# Varying a minibinder against a fungal Arf-GAP domain-containing protein

The surface covered by this minibinder, on a fungal Arf-GAP domain-containing protein, was assembled from helices, strands and loops. It offered a few hydrophobic side chains, including a tryptophan, an isoleucine and a leucine, among many charged ones. All structures and binding effects described here were predicted by computation, and none was measured in a laboratory.

Target sequence: MSTRYTRTADKSLNDKHTRILKDLLQKSANKYCADCKRKDPRWASWNLGIFVCIRCSGVHRSMGTHISKVKSVDLDTWIPEQIESMIKWGNERANVYWEANLKEKTPSESNIDQWIRSKYEQKRWAMRGSIPDPSTLGGQNEEEVIILEEEEKEEE

Starting binder, 89 residues: SQEERDRREIRRDALRALRELLKEKKESGGKEDYYEFLDEFDRRMYKHIERIAKSSEQELRFLRIFRQFLDGVMGMNMKQLKKFLKENQ

Modelled complex:
Amino acid sequence: MSTRYTRTADKSLNDKHTRILKDLLQKSANKYCADCKRKDPRWASWNLGIFVCIRCSGVHRSMGTHISKVKSVDLDTWIPEQIESMIKWGNERANVYWEANLKEKTPSESNIDQWIRSKYEQKRWAMRGSIPDPSTLGGQNEEEVIILEEEEKEEE
Amino acid sequence: SQEERDRREIRRDALRALRELLKEKKESGGKEDYYEFLDEFDRRMYKHIERIAKSSEQELRFLRIFRQFLDGVMGMNMKQLKKFLKENQ
Repeated sequence: MSTRYTRTADKSLNDKHTRILKDLLQKSANKYCADCKRKDPRWASWNLGIFVCIRCSGVHRSMGTHISKVKSVDLDTWIPEQIESMIKWGNERANVYWEANLKEKTPSESNIDQWIRSKYEQKRWAMRGSIPDPSTLGGQNEEEVIILEEEEKEEE
Repeated sequence: SQEERDRREIRRDALRALRELLKEKKESGGKEDYYEFLDEFDRRMYKHIERIAKSSEQELRFLRIFRQFLDGVMGMNMKQLKKFLKENQ
């Protein structure tokens, strides 16, 4: 029966995407919201390739789809393009770009709305130039090494 | 229509889950951030829908319906939510 066959195929693809997202969320940077650092984000901006908490997802949604395209990890269906974006970016690589010029400032509960708009709408702390291919920003381990080396220099 | 029946079913279940969570919050005596409350609501409804759906197709419809409901309450605060629940019971 075509409907049953189609439903089975859709479930298999959906299960694969759910597993990929679960695996991505186990990476250390993805265990915390890309913006406010709240633990265990279950929302995402798939065009930015980031995992965010429910509160920050609301701010992302308010900026409009020309800036941020929000999905729920659990509640929404995903397509291969969206999954690939999350694989290529992740919170670590995204923040290498979006927070490249950020000093040791962090958002507060009272200013998170403006913080997120400054970050993505105003591009206040982004690397200069166009967004590069995320693979040029290194893998998770490479990005972690670069960050640690920068922190060691600052300690000196 | 089946879509209308599905919407009524998920709405009823969501309202029940919200009321149960509010009762638990009162019994714990803690002041919980509204977004942490909603995060727990989201998790409970996801598990509920996974359990009650009879097919992958129905599961996807239920999740879409719940997603729209959740969007609506995400724009509220706790006081507004309590008023909403009173008006819809």

Each variant was made from the baseline, the best design up to that point, and was compared with it. All mutations were in the binder.

## Arg67 to Gly

Mutating Arg67 to Gly, in helix 3, was predicted to diminish binding sharply. The arginine had rested against the target's Trp43 and Leu75 and formed a salt bridge with Asp76, although it also lay near the target's positive Arg61. The variant could not be placed reliably on the target. Glycine removes the whole side chain and tends to loosen helices, and either effect could have mattered.

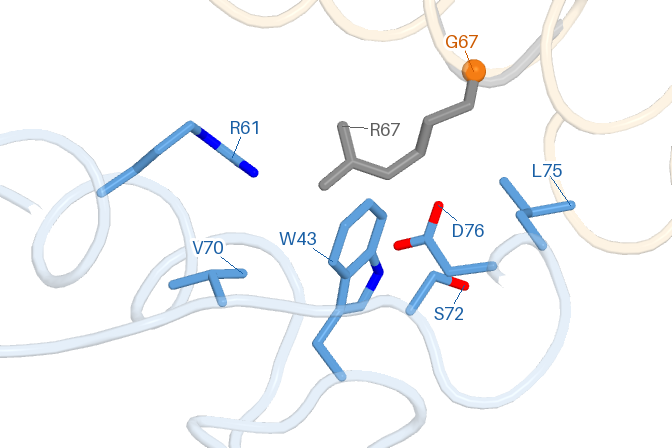
Arg67 to Gly, with the old side chain in gray, the new residue in orange, and target Trp43, Arg61, Leu75 and Asp76 in blue. Throughout, dashed lines are the polar contacts of just the one model drawn; the discussion ignores those that don't recur across predictions.

## Asp39 to Tyr

With Asp39 changed to Tyr in helix 2, computed binding went down steeply. The aspartate had only grazed the target's Ile54, yet its replacement left no dependable binding pose. So faint a contact did not explain the loss.

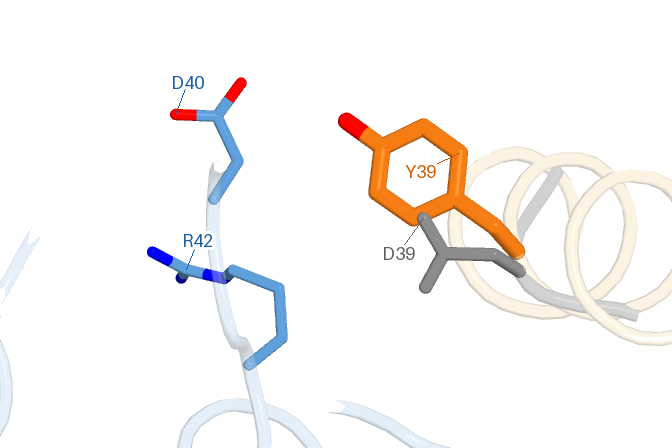
Asp39 to Tyr, overlaid on the baseline pose, with target Asp40 and Arg42.

## Tyr35 to Ile, Leu38 to Ala and Arg67 to Lys

A variant combining Tyr35 to Ile, Leu38 to Ala and Arg67 to Lys ranked far lower. In helix 2, Tyr35 had covered the target's Ile54 and Arg55, while Leu38 had brushed Ile54. Lysine preserved the positive charge at position 67, but the complex became uncertain, and no single mutation could be blamed.

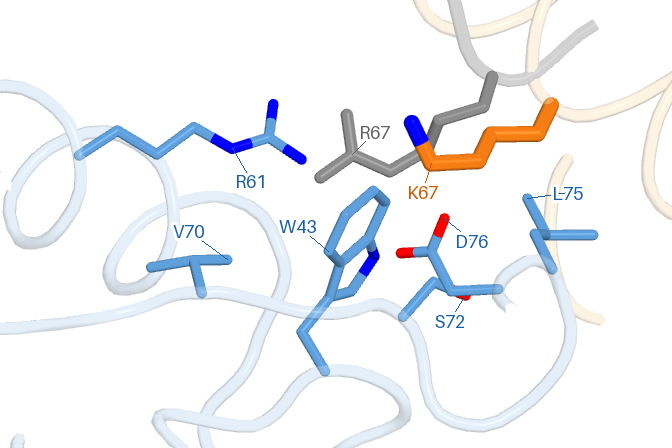
Arg67 to Lys, with target Trp43, Arg61, Leu75 and Asp76.

## Asp39 to Thr

Changing Asp39 to Thr brought a large predicted loss, with no trustworthy pose. A small side chain had now fared poorly here as well as a bulky one, which suggested that the missing negative charge mattered more than size.

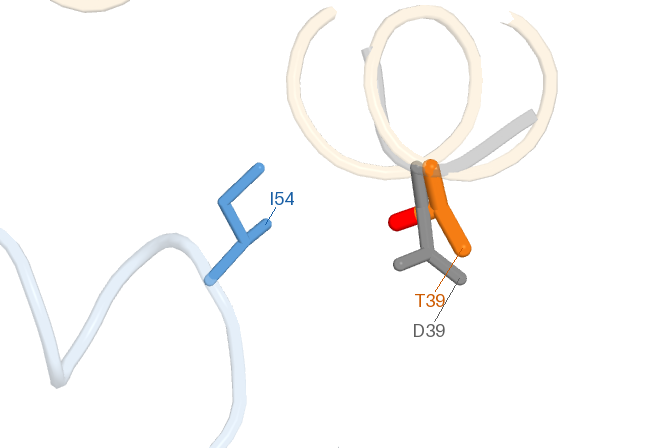
Asp39 to Thr, overlaid on the baseline pose, with target Ile54.

## Asp42 to Leu, Ser56 to Trp and Leu63 to Glu

Predicted affinity decreased greatly when Asp42 to Leu, Ser56 to Trp and Leu63 to Glu were made together. Asp42, in helix 2, had lightly touched the target's Trp43 and Leu75. In helix 3, Ser56 had met the target's Lys11, and Leu63 its Leu75. The variant had no clear placement. A glutamate near the target's acidic Asp74 and Asp76 may have been unfavorable, but its effect was not isolated.

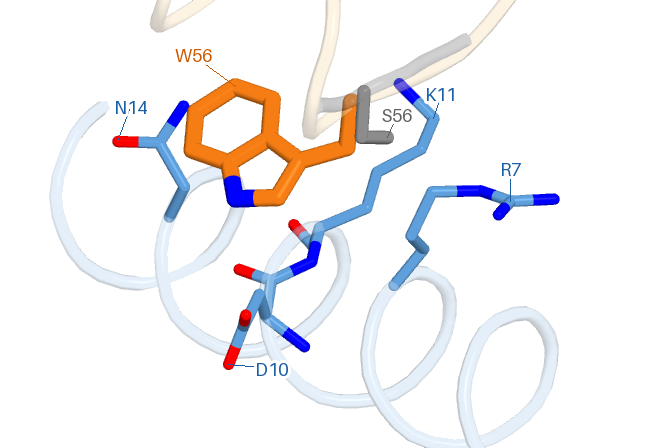
Ser56 to Trp, overlaid on the baseline pose, with target Arg7, Asp10, Lys11 and Asn14.

## Arg67 to Tyr

The Arg67 to Tyr variant ranked far below the baseline, still the starting design. No reliable complex emerged. An aromatic ring offers hydrophobic surface, but it cannot reproduce arginine's salt bridge with the target's Asp76, a plausible reason for the drop.

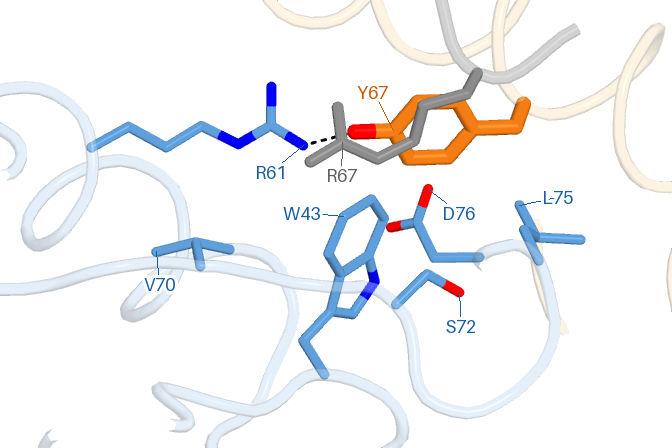
Arg67 to Tyr, with target Trp43, Arg61, Leu75 and Asp76.

## Leu63 to Lys

Mutating Leu63 to Lys was predicted to boost binding greatly, and this variant became the baseline. Lysine kept leucine's contact with the target's Leu75 and added a hydrogen bond to the backbone of Asp74. Its build probably suited this loop, since the hydrocarbon stem can lie along a leucine while the amino tip reaches a carbonyl oxygen.

Elsewhere, binder Arg67 and Asp71 settled against their salt-bridge partners, target Asp76 and Arg61. Binder Asp33 also came near the target's similarly charged Glu109.

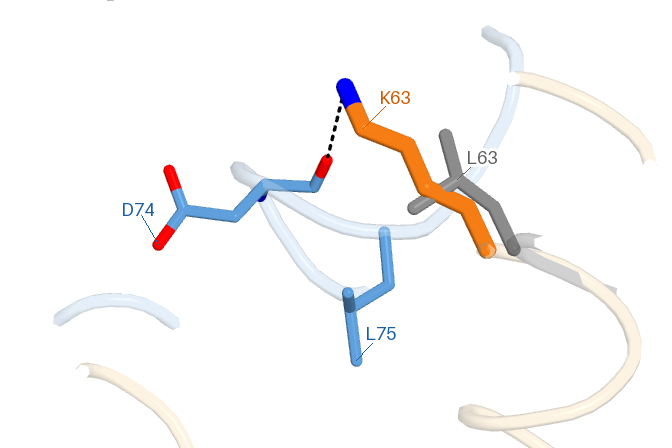
Leu63 to Lys, with target Asp74 and Leu75.

## Ser56 to Asp

Ser56 to Asp left computed binding essentially unchanged and was not kept. Aspartate stayed against the target's Lys11 and formed a salt bridge with it, while binder Asp71 lost its close fit against target Arg61. An added charge pair need not help, perhaps because both partners must give up favorable contact with water.

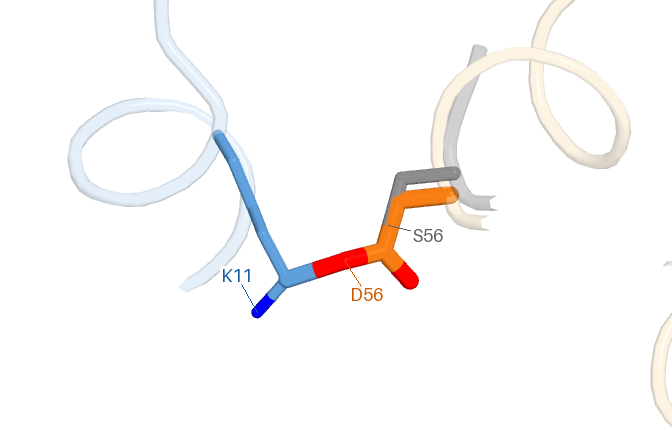
Ser56 to Asp, with target Lys11.

## Lys63 to Gly

A large predicted loss followed the mutation of Lys63 to Gly. The hydrogen bond to the target's Asp74 backbone disappeared, and little contact with Leu75 remained, supporting the value of the lysine side chain. Binder Asp42 gained a hydrogen bond to target Trp43, while binder Arg43 approached another positive residue, target Arg42.

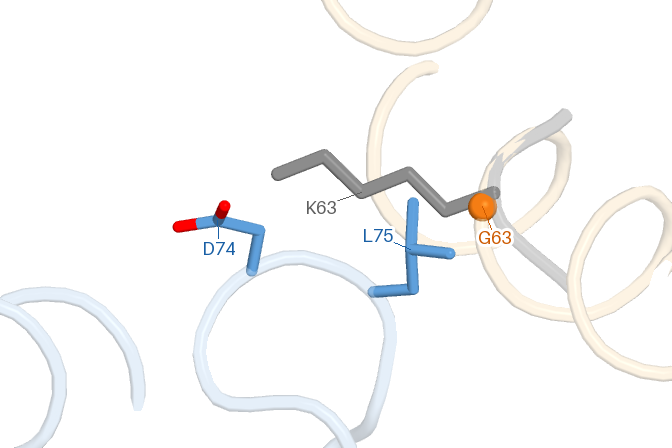
Lys63 to Gly, with target Asp74 and Leu75.

## Leu38 to Tyr

Predicted affinity decreased with Leu38 to Tyr. The larger ring, like the leucine, only skimmed the target's Ile54. Binder Asp42 gained its hydrogen bond to target Trp43, but binder Met74 lost contact with that tryptophan, so the extra bulk may have disturbed nearby packing.

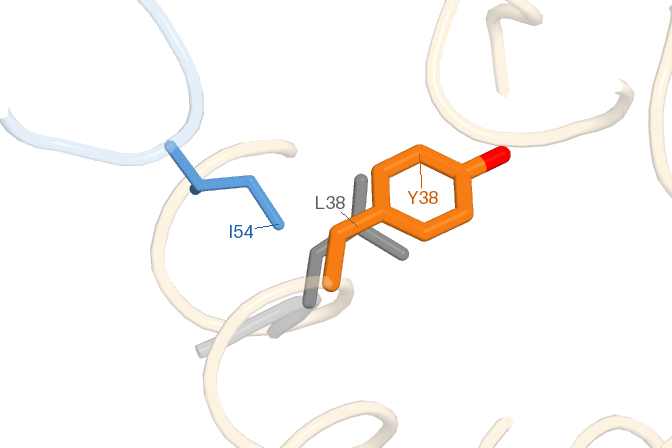
Leu38 to Tyr, with target Ile54.

## Tyr35 to Trp

The Tyr35 to Trp variant ranked higher, and Trp35 joined Lys63 in the baseline. Both rings lay against the target's Ile54 and Arg55, but the broader indole may have covered the isoleucine and the arginine's stem more fully. The hydrogen bond from binder Asp42 to target Trp43 appeared too. Having also occurred in lower-ranked variants, it was no guarantee of a gain.

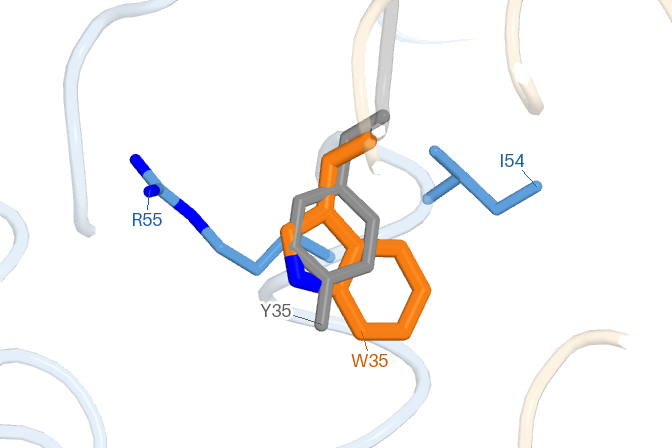
Tyr35 to Trp, with target Ile54 and Arg55.

## Lys63 to Val

Computed binding went far down when Lys63 was changed to Val. Valine still met the target's Leu75, but its side chain could not donate a hydrogen bond to the Asp74 backbone. Together with the leucine and glycine results, this suggested that lysine's advantage lay in its reach and polar tip.

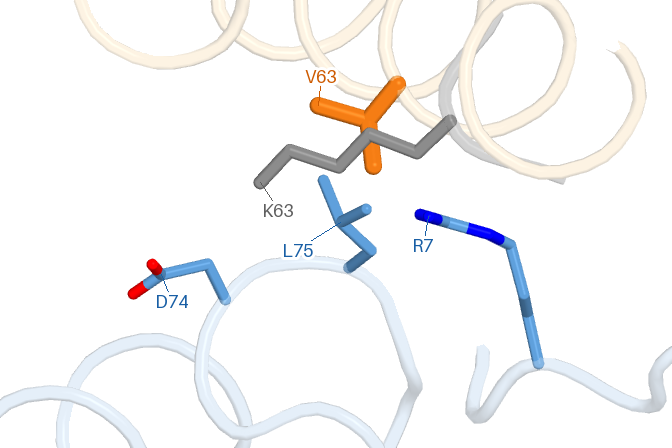
Lys63 to Val, with target Arg7, Asp74 and Leu75.

## Arg67 to Pro

Arg67 to Pro was predicted to diminish binding severely. Proline retained contact with the target's Leu75 but gave up Trp43 and Asp76. Binder Arg43 came to rest on target Arg42, while binder Lys63 lost its hydrogen bond to the Asp74 backbone. Proline distorts helices, which could explain why the damage reached a residue one turn away.

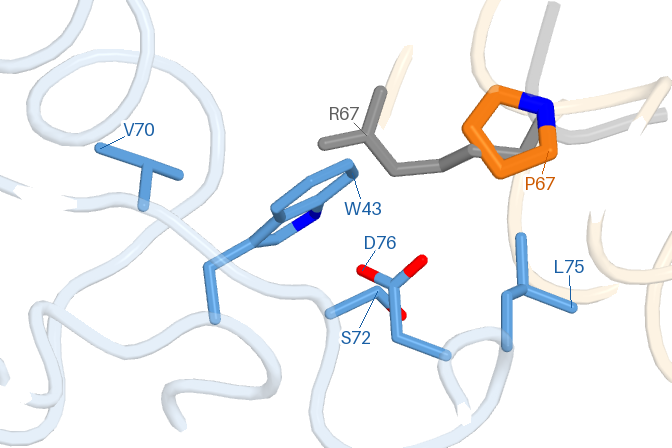
Arg67 to Pro, with target Trp43, Leu75 and Asp76.

## Trp35 to Tyr, Glu57 to Gln and Arg67 to Tyr

Together, Trp35 to Tyr, Glu57 to Gln and Arg67 to Tyr produced a large predicted loss. The pose became too uncertain to assign new contacts. Tyrosine had already ranked below the baseline residue at both 35 and 67, so the result said little about Glu57, a helix 3 residue in marginal contact with the target's Arg7.

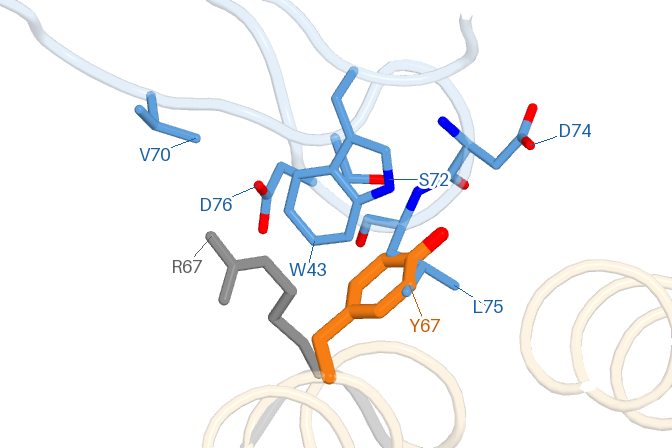
Arg67 to Tyr, overlaid on the baseline pose, with target Trp43, Asp74, Leu75 and Asp76.

## Glu57 to Ala

Predicted affinity held about level with Glu57 to Ala, and the baseline was retained. The glutamate's slight contact with the target's Arg7 vanished, and alanine found no lasting partner. This side chain apparently contributed little.

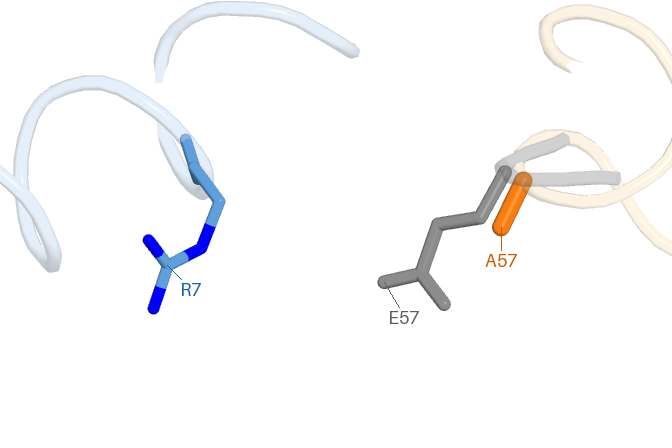
Glu57 to Ala, with target Arg7.

## Leu70 to Trp

Enlarging Leu70 to Trp, in helix 3, sent computed binding sharply down. Leucine had nestled against the target's Trp43, whereas the variant had no well-defined pose. Unlike position 35, this site probably lacked room for an indole.

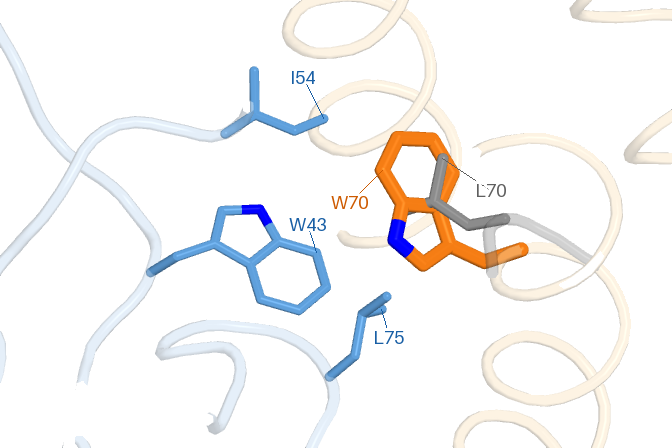
Leu70 to Trp, with target Trp43, Ile54 and Leu75.

## Arg67 to His

With Arg67 mutated to His, the design ranked much lower. Its position on the target was unresolved. Histidine is shorter than arginine and mostly uncharged at neutral pH, so it probably could not both span the target's Trp43 and Leu75 and pair with Asp76.

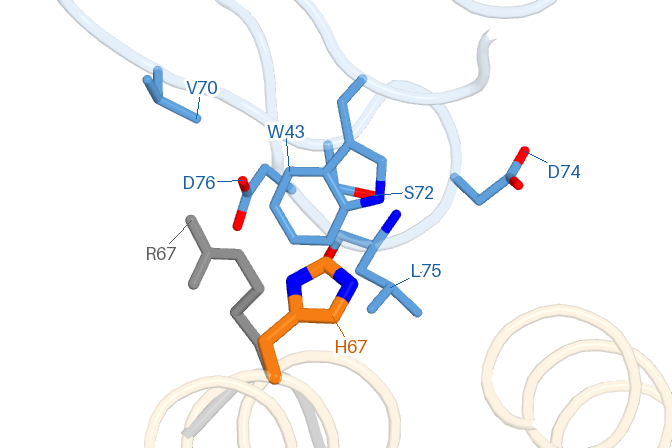
Arg67 to His, overlaid on the baseline pose, with target Trp43, Leu75 and Asp76.

## Asp33 to Thr, Glu40 to Lys and Tyr46 to Val

Combining Asp33 to Thr, Glu40 to Lys and Tyr46 to Val gave a predicted gain, and all three were kept. In a binder loop, Thr33 removed a negative charge near the target's Glu109 and touched that residue only lightly. In helix 2, position 40 had no persistent target contact before or after, while Val46 kept tyrosine's contact with target Asp74 and added Leu75. Less repulsion and better hydrophobic packing were both plausible, but the contributions could not be separated.

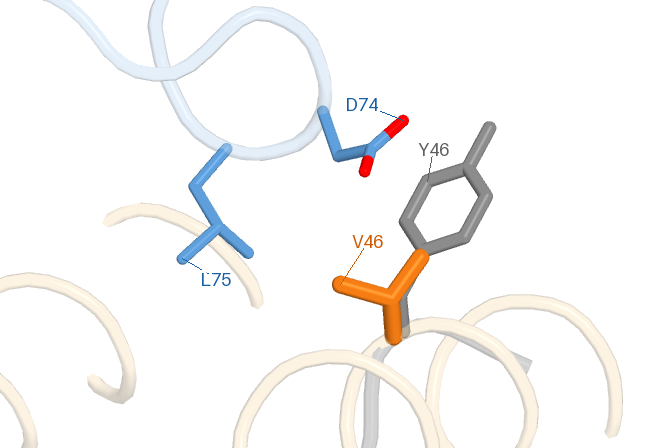
Tyr46 to Val, with target Asp74 and Leu75.

## The resulting design

The best design overall had this sequence: SQEERDRREIRRDALRALRELLKEKKESGGKETYWEFLDKFDRRMVKHIERIAKSSEQELRFKRIFRQFLDGVMGMNMKQLKKFLKENQ

It carried Asp33 to Thr, Tyr35 to Trp, Glu40 to Lys, Tyr46 to Val and Leu63 to Lys. It ranked far higher than the start, and its interface was predicted with confidence. In this complex, binder Asp39 formed a salt bridge with target Arg38, a possible clue to the earlier losses at position 39. Binder Arg43 also made a hydrogen bond to the backbone of target Asp40.

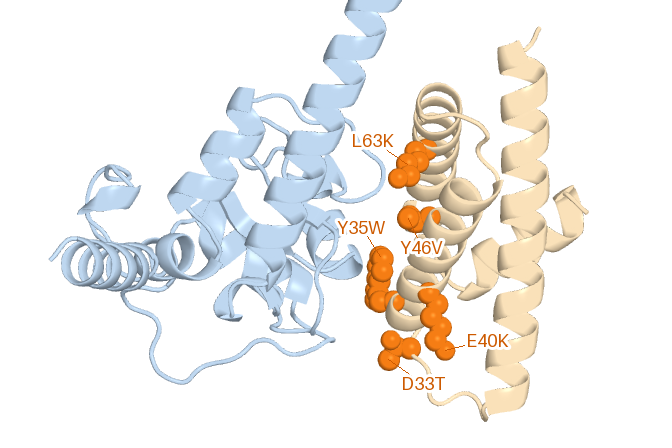
The whole final complex, with the target in pale blue, the binder in pale orange and side chains that differ from the start as orange spheres.

## What this target wants from a binder

The predictions favored long, positive side chains on helix 3, facing the target's loop from Asp74 to Asp76. Lys63 and Arg67 each combined packing against Leu75 with a polar bond, to the Asp74 backbone and the Asp76 side chain respectively.

Around them, the favored binder covered the target's hydrophobic residues: Val46 and Phe66 on Leu75, Leu70 and Met74 on Trp43, and Met74 and Trp35 on Ile54. Position 35 preferred tryptophan to tyrosine. Acidic binder residues met the target's arginines, with Glu36 and Asp39 pairing with Arg38, and Asp71 with Arg61. Binder positions 56 and 57 were indifferent to the single mutations tried.

The predictions argued against replacing the binder's Arg67 or Asp39, putting a residue without a polar tip at 63, or adding aromatic bulk at 38 or 70. They supported keeping the existing hydrophobic contacts while extending them or adding a well-placed hydrogen bond.